The target is the nickel uptake substrate-specific transmembrane region from Planctomycetota.

Target sequence: MDSNFRVTQGIALTLGTGLLVGSLGCDSSPPLAPVQGVVTYNGEPLEFGYVMFQPPKGQPAQGQIAADGTFTLATEGHGPGAFLGQHRVSVYCYEGHRPGAVDPNNPNQSLGASLIPPGYSRGGMSGLSAEVTTEGLSDFAIELSSRGPGR

Starting minibinder sequence: MFEMLGAYYNEETDTTTLYFVNPKTKQLAAIEQKGDDIKYYPLIDPKFVKNEKAKKKILEVLKQ

Here is the predicted structure of the unmutated complex.
């Protein structure tokens, strides 16, 4: 039980590690990293709506806001997460997004009015941004205020 | 309720358009964003949807 097994173990594991580094060279795959977070409005969880991360160019990442304010992003056609780099962040929460808000006497409802300051839905004016690194974002806090960016 | 169908980036115009569909009422809404500017369509006729990928998905939902 000596150097012969060690040589085999060392070479295979080292090369295996090098081949696993080859998995980092996903040359044909876009560089996405996982993004999860929480949205609050005036200190309370925002209970519905959508978050969007827009890179300077390319397909945005987006996710639905759950009842506890949490969200997880995915990029259409690319999978879970967001592209690496800088993103402008926007939040969308309209009357028509409210779960169960269907009037049986008036089913023809538009998306309606924004329930948050509309500036948060304008990526260039939201005042919200994020940088996505290879480590991703696991607890990204989006803190919205009724005194928000358009005030 | 309106549910997000998707968000679509057009690199020629540098715009992102978000589409929301109400699967019960078959209604469509859109938000078009370019930099600091936003165009809000709380109801829109599907025939005015310009993005072909989005239009295909919308028509698929509307047929259910």
């Amino acid at each position: 039980m000596d150097s012969n097994f060690r040589v085999t173990q060392g070479i295979a594991l080292t090369l295996g590690t090098g081949l696993l580094v080859g998995s980092l060279g996903c040359d044909s795959s876009p560089p996405l990293a996982p993004v999860q977070g929480v949205v609050t409005y005036n200190g309370e969880p925002l209970e519905f709506g959508y978050v969007m991360f827009q890179p300077p160019k390319g397909q945005p990442a987006q996710g639905q806001i759950a009842a506890d304010g949490t969200f997880t992003l995915a990029t259409e056609g690319h999978g879970p997460g967001a592209f690496l780099g800088q993103h402008r962040v926007s939040v969308y929460c309209y009357e028509g997004h409210r779960p169960g808000a269907v009037d049986p006497n008036n089913p023809n409802q538009s998306l309606g009015a924004s329930l948050i300051p509309p500036g948060y839905s304008r990526g260039g004016m939201s005042g919200l941004s994020a940088e996505v690194t290879t480590e991703g974002l696991s607890d990204f806090a989006i803190e919205l205020s009724s005194r928000g960016p358009g005030r | 309720m309106f549910e997000m169908l998707g968000a679509y980036y057009n690199e020629e115009t540098d715009t992102t358009t978000l589409y929301f569909v109400n699967p019960k009422t078959k209604q469509l809404a859109a938000i078009e964003q370019k930099g600091d500017d936003i165009k809000y369509y709380p109801l829109i006729d599907p025939k005015f949807v310009k993005n072909e990928k989005a239009k295909k998905k919308i028509l698929e939902v509307l047929k259910q």

All structures and binding effects described here are predicted by computation rather than measured in a laboratory.

## Design 1

Problem: For binding to the target, is the binder swap Ala29→Glu an upgrade or a downgrade?

Solution: Neither; a predicted sideways move. Glutamate keeps alanine's contact with target Leu111, hydrogen-bonds to its backbone and reaches neighbouring Ser110. Binder Tyr40, however, lets go of target Tyr94 and Gly112, perhaps cancelling the gain. The starting design remains the running best.

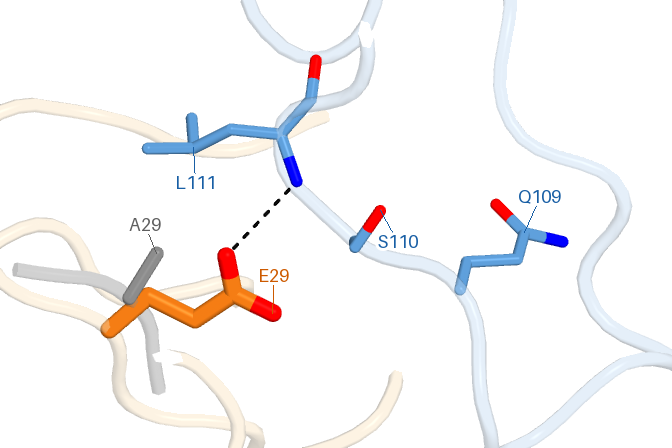
Ala29→Glu beside target Gln109, Ser110 and Leu111, with the old side chain gray, the new one orange and target residues blue. Dashes in these pictures mark polar contacts in a single prediction; a bond that most other predictions lack is treated as absent in the text.

## Design 2

Problem: Do Phe2→Glu and Leu18→Gln improve complementarity at the interface?

Solution: No, predicted binding worsens greatly. Binder position 2 gives up target Gly96, Ser110 and Leu111 for a backbone hydrogen bond to target Tyr50. Position 18 still touches target Met52 and Tyr92. Both patches may prefer nonpolar partners, though the swaps cannot be judged separately.

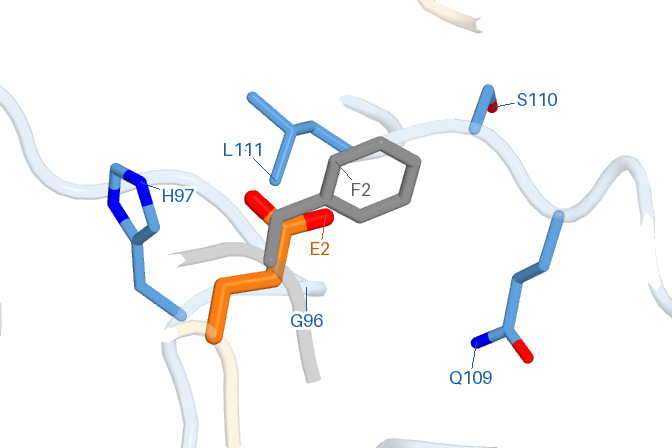
Phe2→Glu with target Gly96, Ser110 and Leu111.

## Design 3

Problem: Would Phe2→Ile with Phe20→Leu be a gain or a loss for binding?

Solution: A large predicted loss. Binder position 2 loses target Ser110, while position 20 loses target Tyr50 and His97, keeping only Leu111. Both replacements are hydrophobic, which suggests that the size or flatness of at least one ring matters.

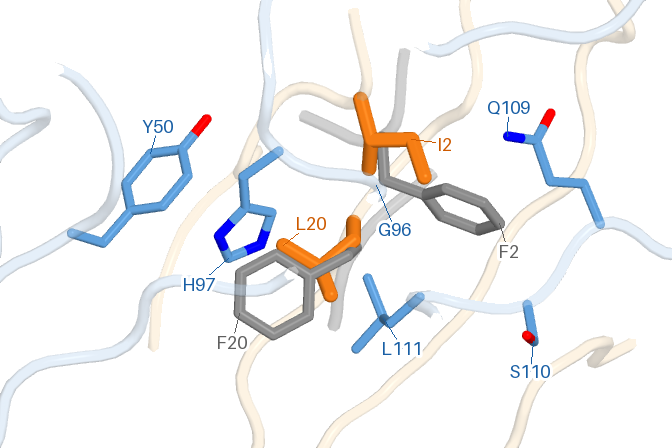
Phe2→Ile and Phe20→Leu with target Tyr50, Gly96, His97 and Leu111.

## Design 4

Problem: Does Phe20→Tyr damage binding to the target?

Solution: It does; modelled binding suffers. Either ring rests against target Tyr50, His97 and Leu111, so the contacts do not explain the drop. Burying the added hydroxyl without a partner may be costly.

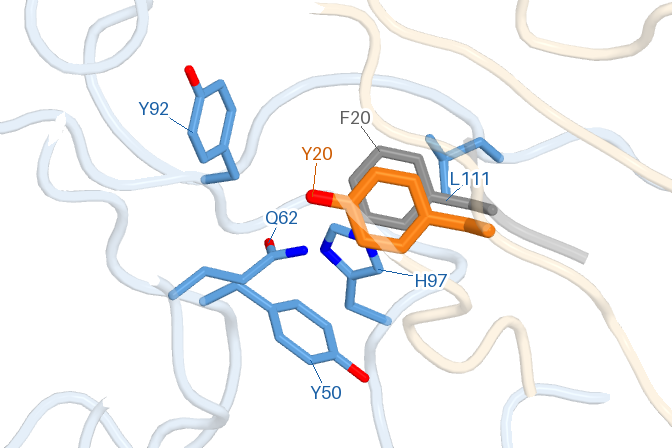
Phe20→Tyr among target Tyr50, His97 and Leu111.

## Design 5

Problem: Which label fits Leu18→Asn with Leu43→Phe: beneficial, detrimental or neutral?

Solution: Detrimental, by prediction. Binder position 18 trades packing against target Met52 and Tyr92 for a hydrogen bond to that tyrosine, possibly a poor exchange on a hydrophobic surface. Position 43 shifts from target Ser110 to Asn108 and Gln109, and could also contribute.

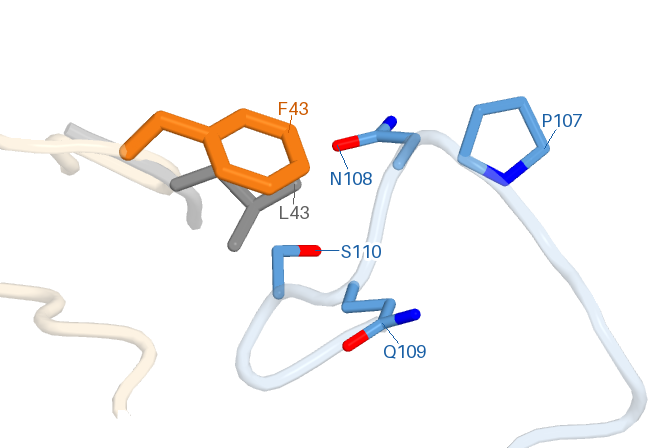
Leu43→Phe near target Asn108, Gln109 and Ser110.

## Design 6

Problem: Are Met4→Tyr and Leu18→Asp likely to strengthen binding?

Solution: No, they are expected to weaken it sharply. Binder position 4 keeps target Tyr50 and Gln62. Aspartate at 18 hydrogen-bonds to target Tyr92 but loses Met52. A charge on this nonpolar patch is a plausible cause, though not isolated here.

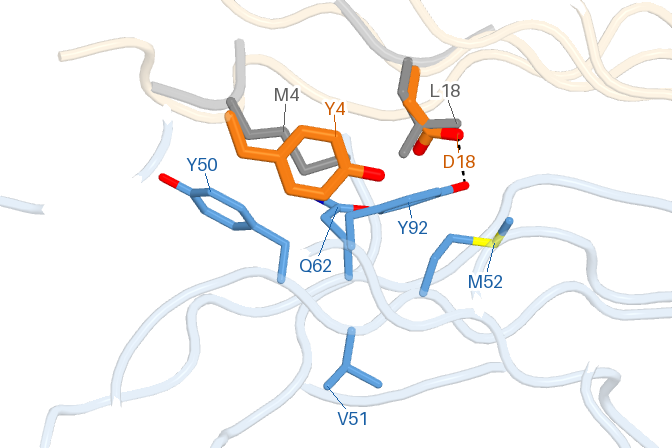
Met4→Tyr and Leu18→Asp with target Tyr50, Met52, Gln62 and Tyr92.

## Design 7

Problem: Is the variant with Phe20→Ser and Lys57→Gln an upgrade or a downgrade?

Solution: A predicted downgrade. Serine hydrogen-bonds to target His97, whereas the ring covered target Tyr50, His97 and Leu111. Neutral glutamine forfeits binder Lys57's salt bridge to target Glu76. Either loss could matter.

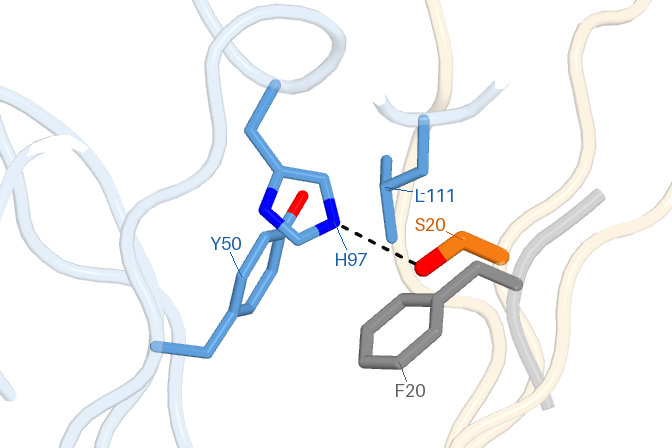
Phe20→Ser facing target Tyr50, His97 and Leu111.

## Design 8

Problem: Does Tyr9→Gln improve the fit with the target?

Solution: No, computed binding worsens. Tyrosine lies against target Lys57 and Gly58, its backbone hydrogen-bonded to target Gln59. Glutamine offers only a hydrogen bond to the target's Gly58 backbone. A broad ring probably covers this loop better.

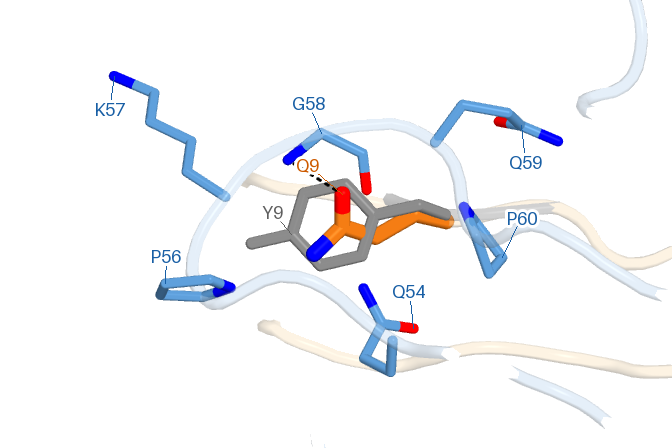
Tyr9→Gln beside target Lys57, Gly58 and Gln59.

## Design 9

Problem: Would Pro42→Asp be a gain or a loss for binding?

Solution: Neither one, as modelled. Proline's backbone hydrogen bond with target Leu111 gives way to contact with target Ser110. Binder Tyr40 picks up a bond to that leucine's backbone, which may compensate. The swap is not kept.

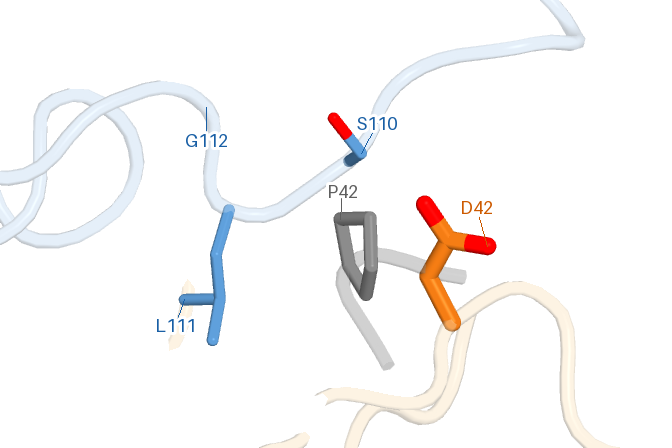
Pro42→Asp near target Ser110, Leu111 and Gly112.

## Design 10

Problem: Do Phe2→Ile and Gln33→Glu damage binding?

Solution: They do; predicted binding suffers. Isoleucine again misses target Ser110. Binder position 33 keeps its hydrogen bond to target Tyr92 but loses those to the target's Ser121 and Gly123 backbone, plus contact with Arg122. Charged glutamate cannot donate hydrogen bonds, which may explain part of the decline.

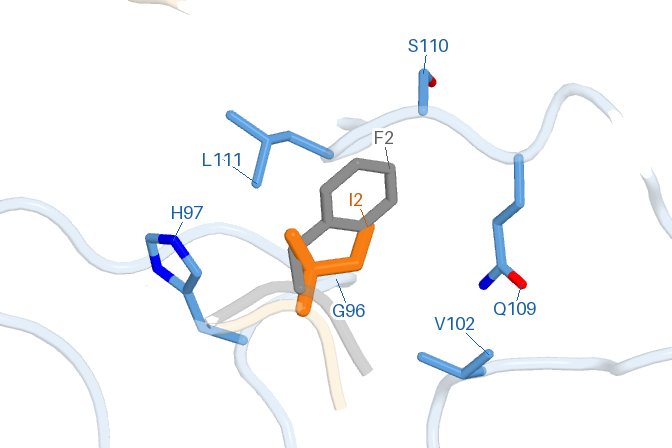
Phe2→Ile with target Gly96, Ser110 and Leu111.

## Design 11

Problem: Is Met4→Pro with Asp36→Tyr beneficial, detrimental or neutral?

Solution: Strongly detrimental in the prediction. Binder position 4 loses target Gln62 and its backbone hydrogen bond to target Tyr50; proline, lacking an amide hydrogen, probably suits this strand poorly. Position 36 also loses a backbone hydrogen bond, to target Arg122, so the blame may be shared.

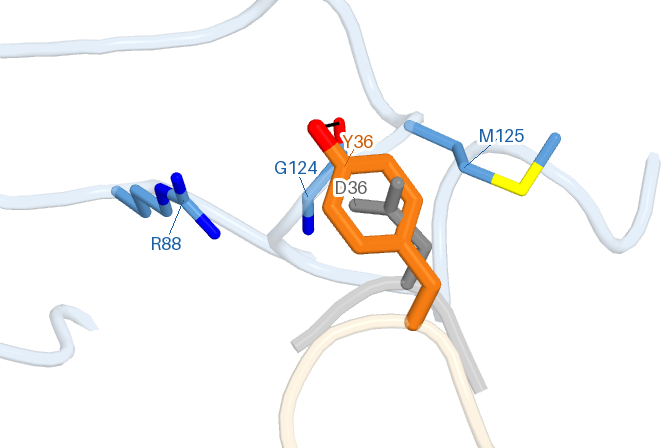
Asp36→Tyr near target Arg88, Gly124 and Met125.

## Design 12

Problem: Is Thr25→Ile likely to strengthen binding?

Solution: Yes, stronger binding is predicted. Threonine has no lasting target contact, while isoleucine leans against target Gln109. The added nonpolar surface apparently outweighs binder Gln27's lost hydrogen bond to that residue's backbone. This design becomes the running best.

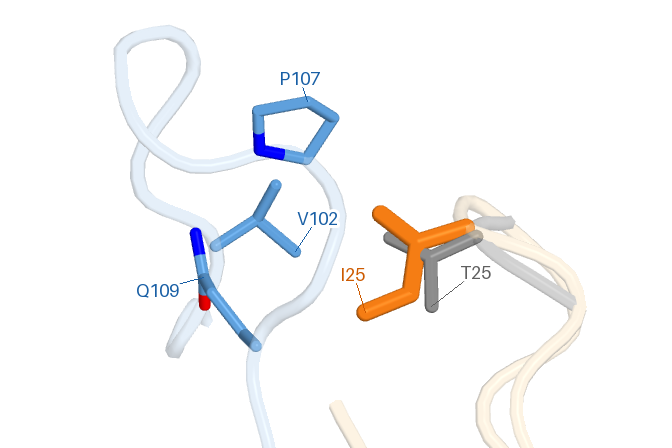
Thr25→Ile beside target Val102, Pro107 and Gln109.

## Design 13

Problem: Is adding Glu3→Lys to the running best an upgrade or a downgrade?

Solution: Neither; predicted binding holds level. Both side chains only graze target Tyr50, which may be why reversing the charge matters little. The swap is dropped.

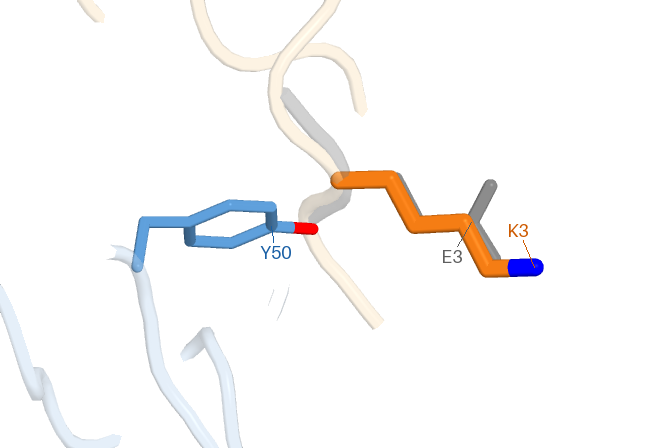
Glu3→Lys near target Tyr50.

## Design 14

Problem: Do Lys24→Gln and Ile38→Phe improve complementarity with the target?

Solution: Yes, modelled binding improves. Glutamine settles against target Val102, which lysine only brushes, and phenylalanine extends isoleucine's contact with target Arg122 to Ser121. Elsewhere, binder Gln33 gains a hydrogen bond to that serine's backbone, and binder Asp36 loses a salt bridge to target Arg88. Fuller packing at either swapped position could explain the gain. Both swaps join the running best.

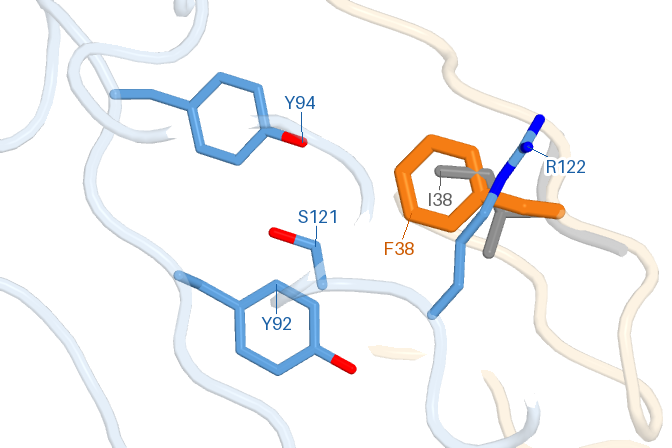
Ile38→Phe with target Tyr92, Tyr94, Ser121 and Arg122.

## Design 15

Problem: Would Thr16→Lys with Leu43→Ala be a gain or a loss?

Solution: A heavy loss in computed binding. Lysine keeps threonine's hydrogen bond to target Gln54 but loses target Met52 and Pro60. Binder Tyr9 also detaches from target Lys57 through Gln59, perhaps crowded by the longer side chain. Alanine scarcely reaches target Ser110, the leucine's partner.

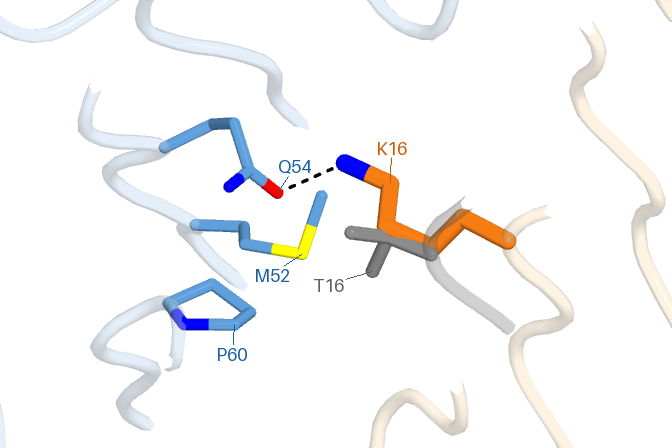
Thr16→Lys among target Met52, Gln54 and Pro60.

## Design 16

Problem: Does Glu3→Arg damage binding to the target?

Solution: It doesn't; predicted binding is stable. Like glutamate and lysine, arginine merely skims target Tyr50, again suggesting a peripheral position. The running best is unchanged.

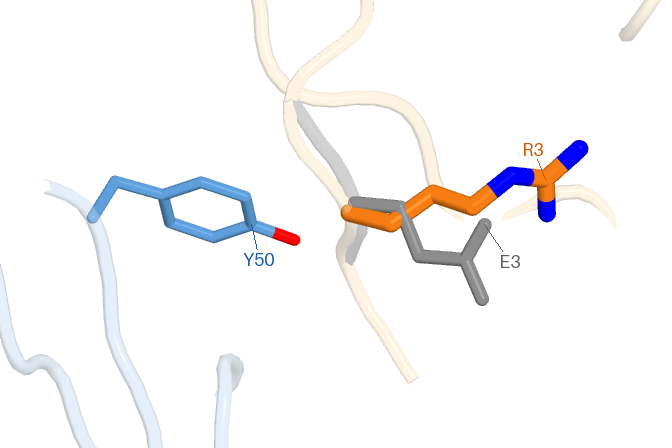
Glu3→Arg near target Tyr50.

## Design 17

Problem: Which label fits Met1→Leu with Tyr40→Leu: beneficial, detrimental or neutral?

Solution: Detrimental, by a wide predicted margin. Binder position 1 moves from target Pro99 to His97. At position 40, leucine hardly reaches target Tyr94 and Leu111 and loses tyrosine's hydrogen bond to the target's Gly112 backbone. The missing ring and hydroxyl may be responsible, but neither swap is tested alone.

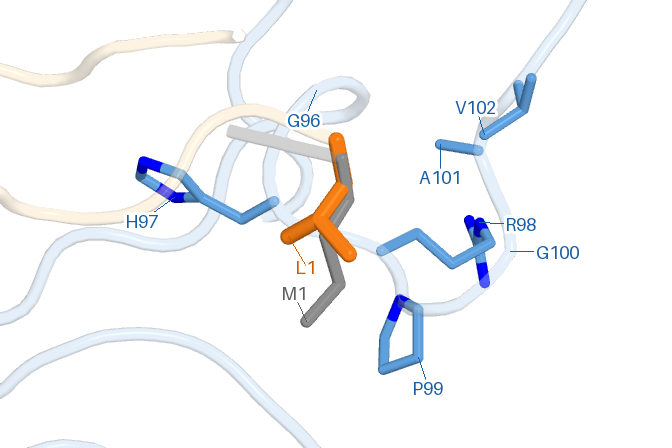
Met1→Leu beside target His97, Arg98 and Pro99.

## Design 18

Problem: Are Phe2→Trp and Ile31→Leu likely to strengthen binding?

Solution: No, they are expected to weaken it greatly. Tryptophan keeps phenylalanine's contacts, adding target Gln109 and a hydrogen bond to the target's Ser110 backbone. Yet binder positions 31 and 40 both lose target Tyr94, while binder Gln27 and Phe38 lose target Asn108 and Ser121, respectively. Extra bulk or altered branching may unsettle the surrounding fit.

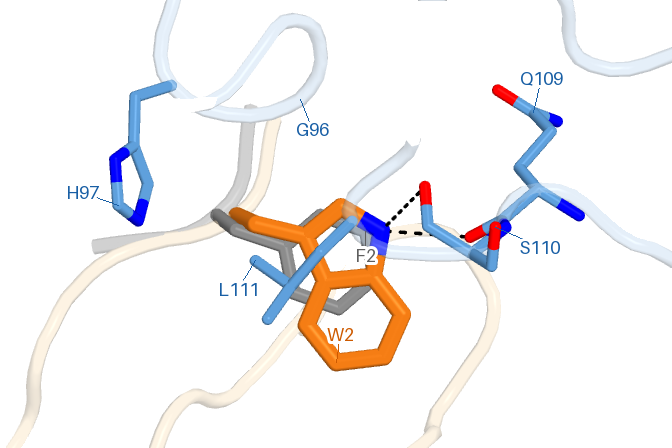
Phe2→Trp with target Gly96, Gln109, Ser110 and Leu111.

## The overall best

Design 14 is the overall best. It carries Lys24→Gln, Thr25→Ile and Ile38→Phe, and is predicted to bind far better than the start, with a confidently modelled interface.

Final sequence: MFEMLGAYYNEETDTTTLYFVNPQIKQLAAIEQKGDDFKYYPLIDPKFVKNEKAKKKILEVLKQ

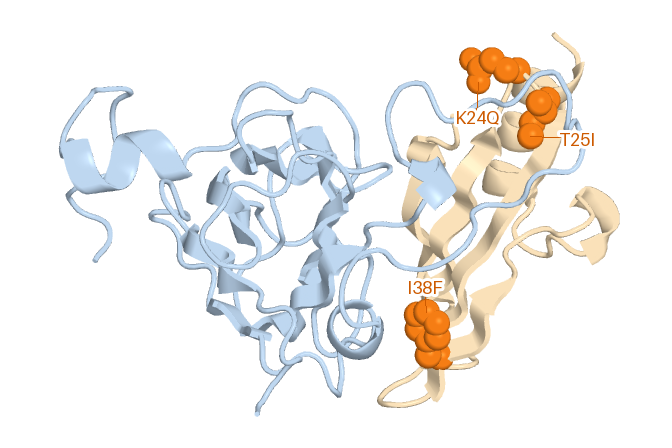
The final complex, target pale blue and binder pale orange, with the side chains from Lys24→Gln, Thr25→Ile and Ile38→Phe as orange spheres.

## What this target wants from a binder

The predictions favor a nonpolar, largely aromatic centre: binder Phe2, Leu18, Phe20, Ile31 and Tyr40 over target Tyr50, Met52, Tyr92, Tyr94 and Leu111. Around it, they favor the binder's Met4 backbone hydrogen bond, a ring at 9, compact threonine at 16 and a hydrogen-bond donor at 33. Gains come with added packing against target loops, from isoleucine at 25 and from glutamine at 24 together with phenylalanine at 38. Binder positions 3, 29 and 42 tolerate the charged residues tried.

Single swaps argue against tyrosine at 20 and glutamine at 9. Paired swaps argue, less certainly, against polar residues at 18, proline at 4, lysine at 16, glutamate at 33 and replacing the binder's rings at 2, 20 or 40.